# Nanobody mutations against a Nonomuraea subtilisin inhibitor domain

The nanobody covers several strands and a short loop on a subtilisin inhibitor domain-containing protein from Nonomuraea. This surface presents a tryptophan among charged side chains, beside a stretch rich in alanine and threonine. All structures and binding effects described here are inferred by computation, not measured.

Target sequence: MRAIKILALTGAFMMAATAPALAEQRPRSSLKVAVTVADTAKTVRLTCDRDGGDHPTPRAACRLLRAVKGRPARLEVRKNPICTKEFRPHTVEIWGAWRGKPVRFTKTYSNACLMKAAGGAVFTL

Starting nanobody: QLQLVESGGGLVQAGGSMRLSCAASRNIKDLAVGWHRQAPGKQRELVAKILPLSTSYADSVKGRFTISRDNTKNTVYLQMNSLKVEDTAVYYCAAFVSGENKTYWGQGTQVTVSS

Modelled complex:
């Protein structure tokens, strides 16, 4: 009498270290940046921490925003800038979320030099 | 692609009111949208613009014109009050789409203010 019972049921579930199902979900940083000059407006999407979107320089922009904890009103790339008195208003608007917190910013600068001195790469579209 | 269609123009007496509409073929809630006008023999000028957070107006229309947006209808409005003969023009709607780096224009609507 040949009894072959190949029952390879390991009664222990391997407590397999599943790949961490807890990849940390980071709150999104997704912003719109708009610059309006005369009758022309440019609006781009900027994401941070993963830096991207259709902003021309997302890594540089996100670095500046991280330095001010996502508060565009705190941007001051150059202190006491030397700019011409050219009057050609540039209106900057930023809205969306920074790491889950709402962002709403609007400011008009007298010219491009003053705008870039404040926001640098963030405002340079 | 974005299509813009203006409507609501026509003939109105000085001191009257009129509302222009700019219907968009898709969602415009995050776009910059402007109303421009061109009077006979003059260059096209920006009249009003609406951004997600703000509005602005040419000095010649401040206090008389109001730009607004209904995002559920993908439509931008220009409410024109206290109309003057000098407001007579073709009015154009324009929007800039940043992902395409392109400005889209409507066909225009005529506004004629008679004294």
């Amino acid at each position: 009498m040949r009894a072959i019972k190949i029952l390879a049921l390991t009664g222990a579930f391997m407590m397999a270290a599943t790949a961490p199902a807890l990849a940390e979900q980071r709150p999104r940083s997704s912003l719109k940046v708009a610059v309006t000059v005369a009758d022309t407006a440019k609006t781009v999407r900027l994401t941070c921490d993963r830096d991207g979107g259709d902003h021309p320089t997302p890594r540089a922009a996100c670095r500046l925003l991280r330095a001010v904890k996502g508060r565009p009103a705190r941007l001051e790339v150059r202190k006491n800038p030397i700019c011409t008195k050219e009057f050609r208003p540039h209106t900057v608007e930023i809205w969306g979320a920074w790491r889950g917190k709402p962002v709403r910013f609007t400011k008009t600068y007298s010219n491009a030099c003053l705008m870039k001195a404040a926001g640098g790469a963030v405002f340079t579209l | 692609q974005l299509q813009l269609v203006e409507s609501g123009g026509g003939l109105v007496q000085a001191g009257g009111s009129m509302r222009l509409s700019c219907a968009a073929s898709r969602n415009i809630k995050d776009l910059a949208v402007g109303w421009h006008r061109q009077a006979p023999g003059k260059q096209r000028e920006l009249v009003a613009k609406i951004l997600p957070l703000s509005t602005s107006y040419a000095d010649s229309v401040k206090g008389r014109f109001t730009i607004s947006r209904d995002n559920t209808k993908n439509t931008v409005y220009l409410q024109m009050n206290s109309l003057k003969v000098e407001d007579t023009a073709v009015y154009y709607c324009a929007a800039f789409v940043s992902g395409e780096n392109k400005t889209y224009w409507g066909q225009g609507t005529q506004v004629t203010v008679s004294s």

Numbering is sequential along each chain, not by an antibody scheme. The binder starts with CDR1 and CDR2 around target Trp95, CDR2 also against target Glu93, and CDR3 along target Ala41 to Thr43. Each design is made from, and compared with, the working design, meaning the best so far.

## D30T + L53V

Binder Asp30 forms a salt bridge with target Lys32 and hydrogen-bonds to target Trp95, while binder Leu53 rests against target Glu93, Trp95 and Arg104. With threonine and valine in their places, the design comes out behind in the prediction. No reliable pose emerges, and either the lost charge or the shorter hydrophobic side chain could be responsible.

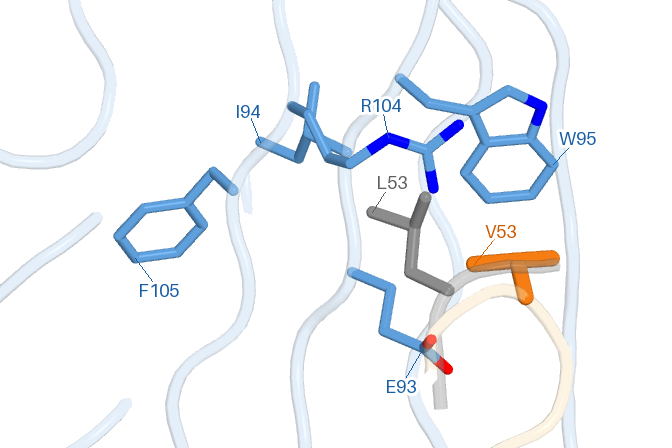
L53V beside target Glu93, Trp95 and Arg104, with the old side chain gray, the new one orange and target residues blue. Throughout, dashed lines are the polar contacts of just the one model drawn; the description keeps to bonds found in a majority of the models.

## S98N

Binder Ser98 touches target Thr43 and hydrogen-bonds to its backbone. Asparagine leaves predicted binding about the same and is not adopted. It keeps the hydrogen bond and leans on target Lys42, suggesting that another compact polar residue can do this job.

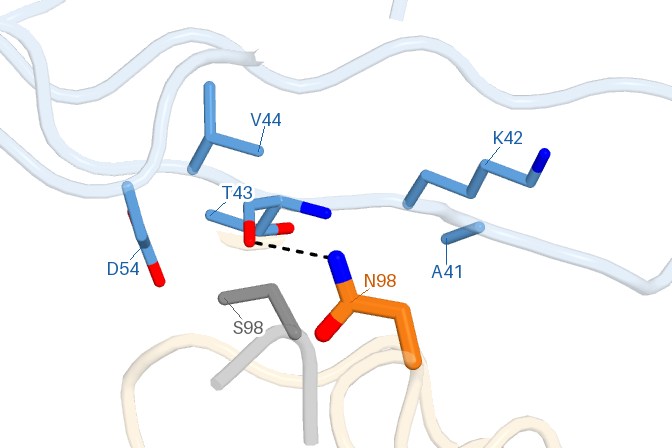
S98N near target Ala41, Lys42 and Thr43.

## S54A + V97I

Binder Ser54 hydrogen-bonds to target Glu93 through both backbone and side chain, whereas binder Val97 has no lasting target contact. The alanine and isoleucine pair is predicted to bind worse. Its placement is uncertain, and although the missing hydroxyl is a plausible cause, this design cannot separate the two mutations.

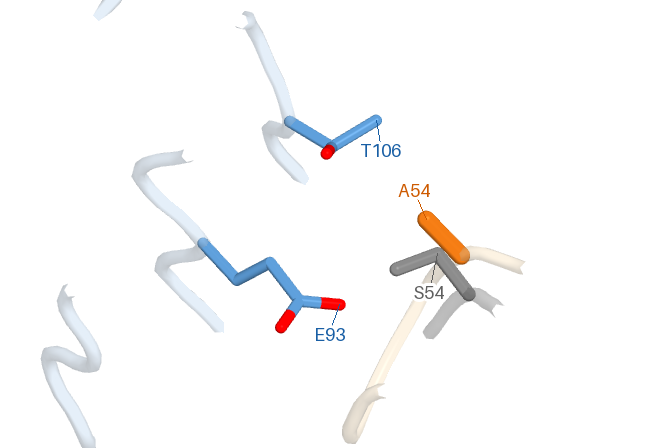
S54A with target Glu93 and Thr106.

## S54A

Here alanine replaces binder Ser54, the partner of target Glu93, with no other change. The mutation is predicted to destabilize the complex. There is no dependable pose to inspect, but alanine differs from serine only by the hydroxyl, so that group's bond to the carboxylate probably matters.

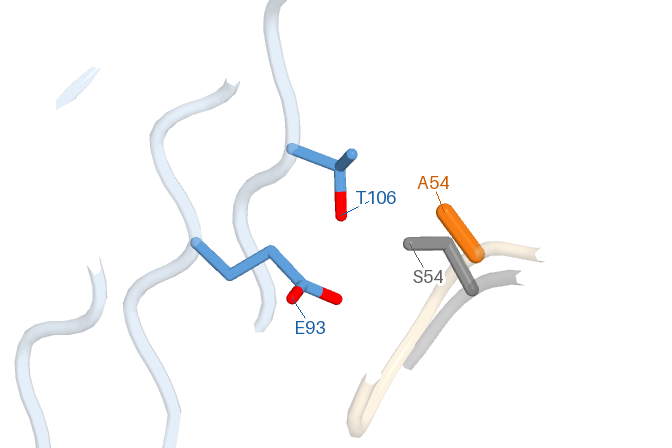
S54A beside target Glu93 and Thr106.

## A32V + S56A

Binder Ala32, which only grazes target Ala41, becomes valine, and binder Ser56, with no regular target partner, becomes alanine. This design comes out far ahead in the prediction, and both mutations enter the working design. Val32 now meets target Thr36 and Asp39, while Ala56 stays out of contact. The added methyl groups may fill a gap beside the target loop, though neither mutation is tested alone.

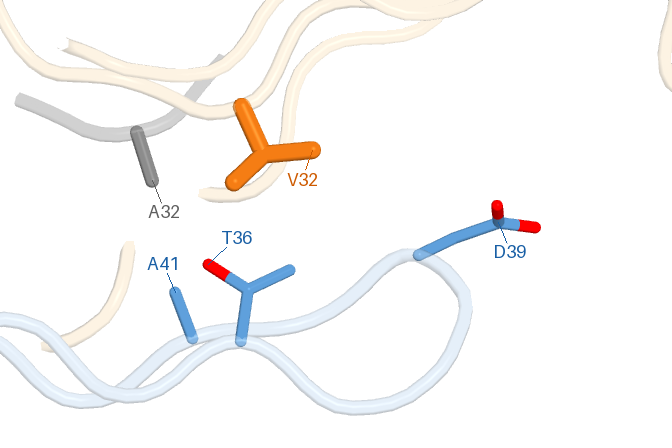
A32V among target Thr36, Asp39 and Ala41.

## P52I + F96I

Binder Pro52 lies against target Trp95, and binder Phe96 against target Thr40 and Ala41. Isoleucine at both positions is predicted to bind far worse. Those contacts persist, while Ile52 adds a backbone hydrogen bond to target Glu93 and Ile96 reaches target Asp39. The contacts do not explain the loss, which may involve the shape of either lost ring.

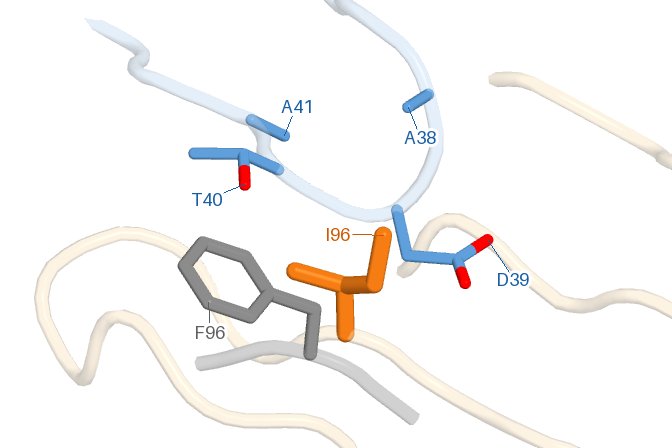
F96I near target Asp39, Thr40 and Ala41.

## S98L

In the working design, binder Ser98 hydrogen-bonds to the backbone of target Ala41. Leucine falls far behind in the prediction. It spreads across target Ala41, Lys42 and Thr43 without that bond. Since asparagine is tolerated, this stretch of backbone seems to need a polar partner more than extra hydrophobic surface.

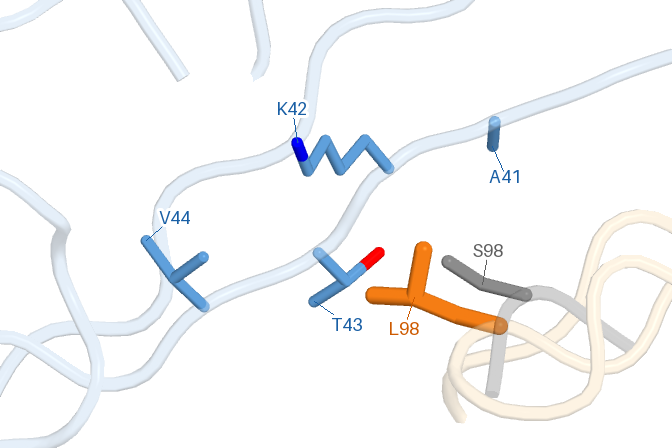
S98L along target Ala41 to Val44.

## G99A

Binder Gly99, in CDR3, has no persistent contact with the target. Changing it to alanine is predicted to stabilize the complex, and the mutation is carried forward. Ala99 makes no lasting contact either, so the benefit is presumably indirect. Alanine allows fewer backbone conformations than glycine and may steady the loop next to binder Ser98.

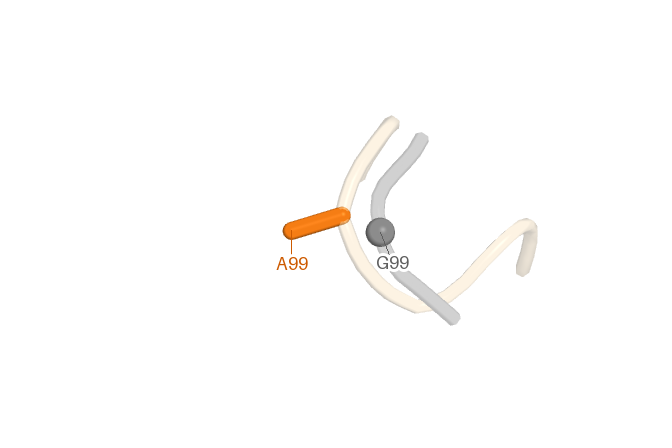
G99A, with no target residue close enough to draw.

## S54K + F96Q

Lysine replaces binder Ser54, which bonds to target Glu93, and glutamine replaces binder Phe96, which covers target Thr40 and Ala41. Predicted binding is much worse, with no trustworthy pose. Placing a positive charge near the glutamate does not rescue the pair. Lysine's length, the lost aromatic ring or both may be at fault.

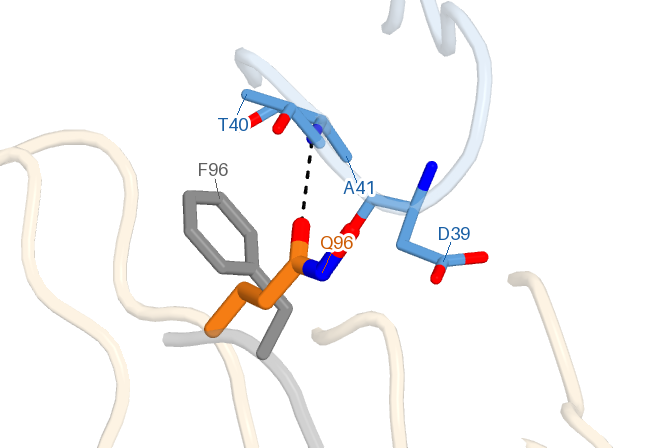
F96Q beside target Asp39, Thr40 and Ala41.

## P52N + F96Y

Binder Pro52, on target Trp95, becomes asparagine, and binder Phe96, on target Thr40 and Ala41, becomes tyrosine. The prediction puts this design far behind. Tyr96 keeps the same partners, and Asn52 adds hydrogen bonds to target Glu93, but binder Asp30 stops packing against target Trp95. A disturbed fit around the tryptophan may outweigh the new bonds, although the tyrosine hydroxyl could also carry a cost.

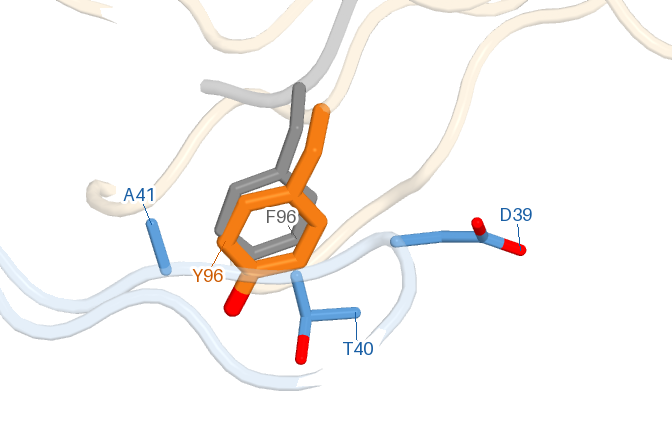
F96Y with target Asp39, Thr40 and Ala41.

## K49T + S98G

Both binder residues hydrogen-bond to the target backbone, Lys49 at Ala38 and Ser98 at Ala41 and Thr43. Substituting threonine and glycine is predicted to destabilize the complex greatly. The binder's position is unresolved, but threonine is probably too short to replace lysine, and glycine has no side chain to bond with. Each mutation's share is unknown.

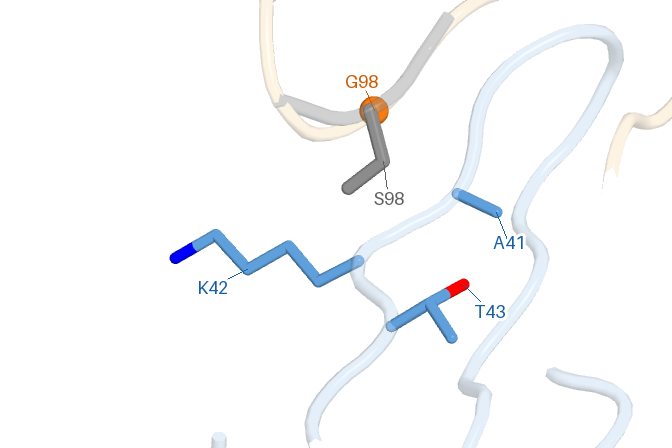
S98G laid onto the earlier design's pose, near target Ala41, Lys42 and Thr43.

## L53V + S54Y

Binder Leu53 and Ser54 both hydrogen-bond to target Glu93, the leucine through its backbone while also touching target Trp95, Arg104 and Thr106. With valine and tyrosine, the design is predicted to bind far worse and yields no convincing pose. Tyrosine may crowd the glutamate and valine may cover less surface, but their effects are not separated.

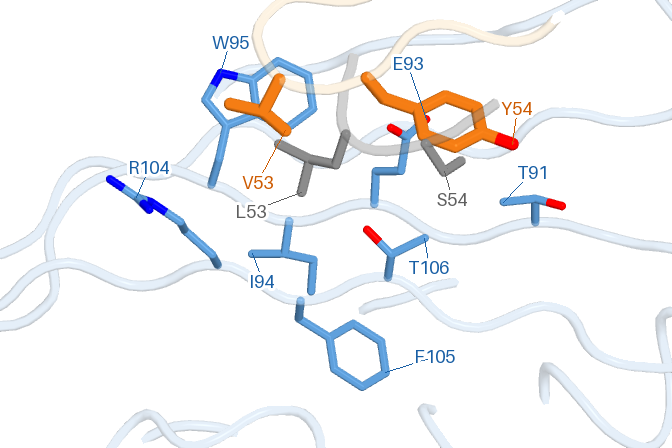
L53V + S54Y beside target Glu93, Trp95, Arg104 and Thr106.

## P52H + T103A

Histidine replaces binder Pro52 against target Trp95, and alanine replaces binder Thr103, which just brushes target Thr40. The pair comes out far behind in the prediction. His52 touches target Ala34, Glu93 and Trp95 and hydrogen-bonds to the glutamate, while Ala103 has no regular partner. Binder Asp30 loses its packing against target Trp95, and binder Ser98 its bond to target Thr43, which suggests an unfavorable shift across the interface.

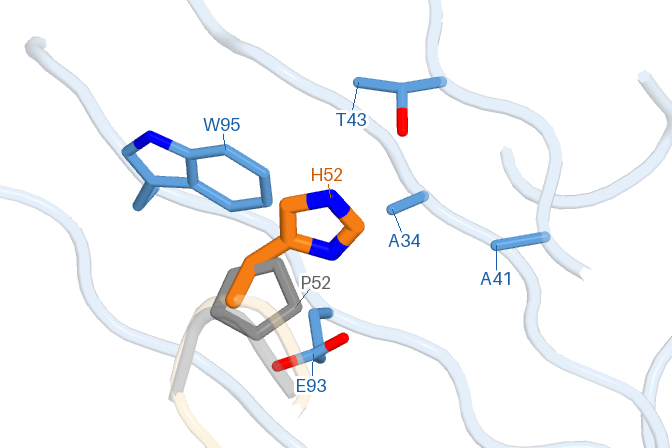
P52H near target Ala34, Glu93 and Trp95.

## L31E

Binder Leu31 sits in CDR1 without consistently touching the target. With glutamate there, the nanobody is predicted to bind better and becomes the working design. Glu31 gains no steady partner, so contacts do not account for the improvement. A charged side chain may suit solvent exposure or the wider electrostatic surroundings better than leucine.

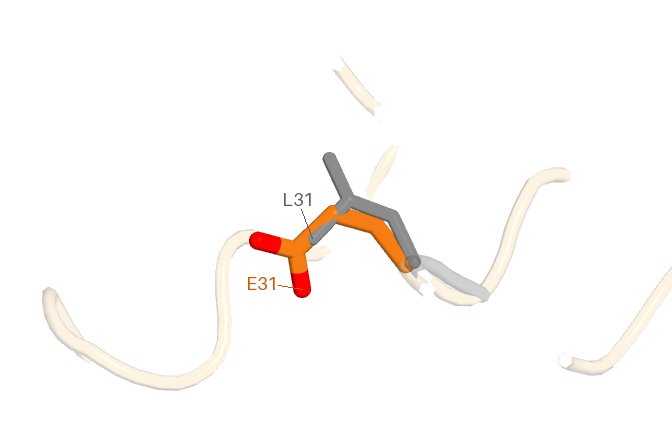
L31E, with no target residue near enough to show.

## F96T

The ring of binder Phe96 rests on target Thr40 and Ala41. Threonine alone is predicted to destabilize the complex substantially. It touches target Asp39 and Thr40 and bonds to the Asp39 backbone, but gives up target Ala41, which binder Val32 now meets. A small polar group apparently cannot replace the ring's broad hydrophobic face.

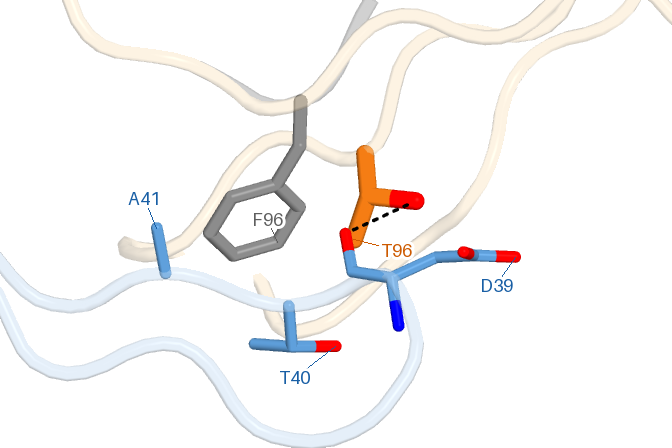
F96T near target Asp39, Thr40 and Ala41.

## P52L

Only binder Pro52, the neighbor of target Trp95, changes here. Leucine makes predicted binding far worse. It reaches target Lys32, Ala34, Glu93 and Trp95 and bonds to Glu93 through its backbone. Other contacts appear too, yet packing is lost between binder Asp30 and target Trp95, and between binder Leu53 and target Glu93. Proline's compact, constrained ring probably helps seat these residues, consistent with the decline in every design that replaces it.

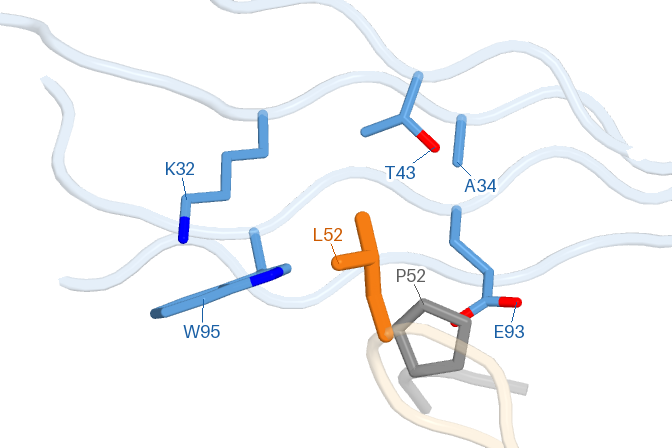
P52L among target Lys32, Ala34, Glu93 and Trp95.

## S54L

Leucine replaces binder Ser54, whose backbone and hydroxyl engage target Glu93. The design lands far behind in the prediction, without a well-defined pose. Like alanine, leucine lacks the hydroxyl, and it probably also presses nonpolar bulk against the carboxylate.

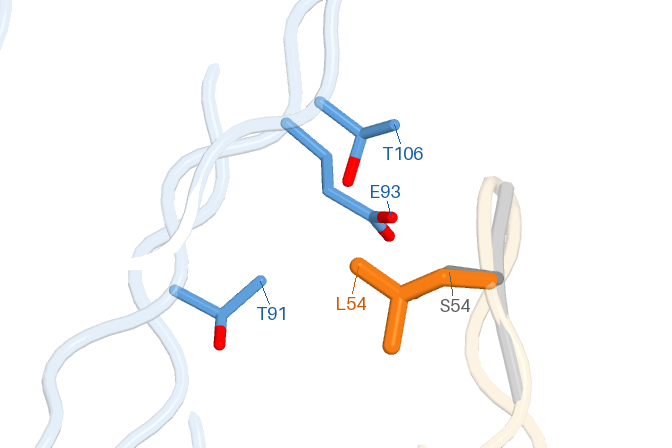
S54L laid onto the earlier design's pose, near target Thr91, Glu93 and Thr106.

## L31E + A32V + S56A + G99A

The best design overall carries these four mutations. It is predicted to bind far better than the starting nanobody, and its interface is modelled with confidence.

Final nanobody: QLQLVESGGGLVQAGGSMRLSCAASRNIKDEVVGWHRQAPGKQRELVAKILPLSTAYADSVKGRFTISRDNTKNTVYLQMNSLKVEDTAVYYCAAFVSAENKTYWGQGTQVTVSS

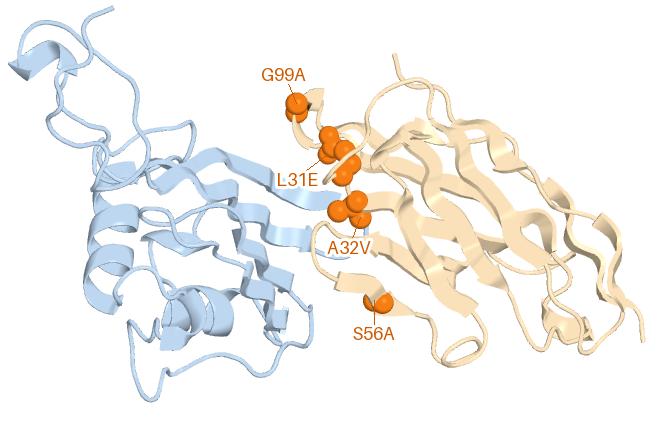
The whole final complex, with the target pale blue, the binder pale orange and side chains that differ from the start as orange spheres.

## What this target wants from a binder

Around target Glu93 and Trp95, the predictions favor proline at binder position 52 and serine at 54, each supported by single mutations. Binder Leu51 and Leu53 supply hydrophobic packing, Asp30 rests against the tryptophan, and Lys49 reaches the backbone of target Ala38, though none of these is tested alone. Along target Thr40 to Thr43, the preference is for phenylalanine's broad ring at binder position 96 and a compact hydrogen-bonding residue, serine or asparagine, at 98.

The predicted gains come from around this core: binder Glu31, Ala99, and Val32 together with Ala56. The predictions argue against replacing binder Pro52, putting nonpolar or bulky residues at 54, or using threonine at 96 or leucine at 98, even where the substitution adds new contacts.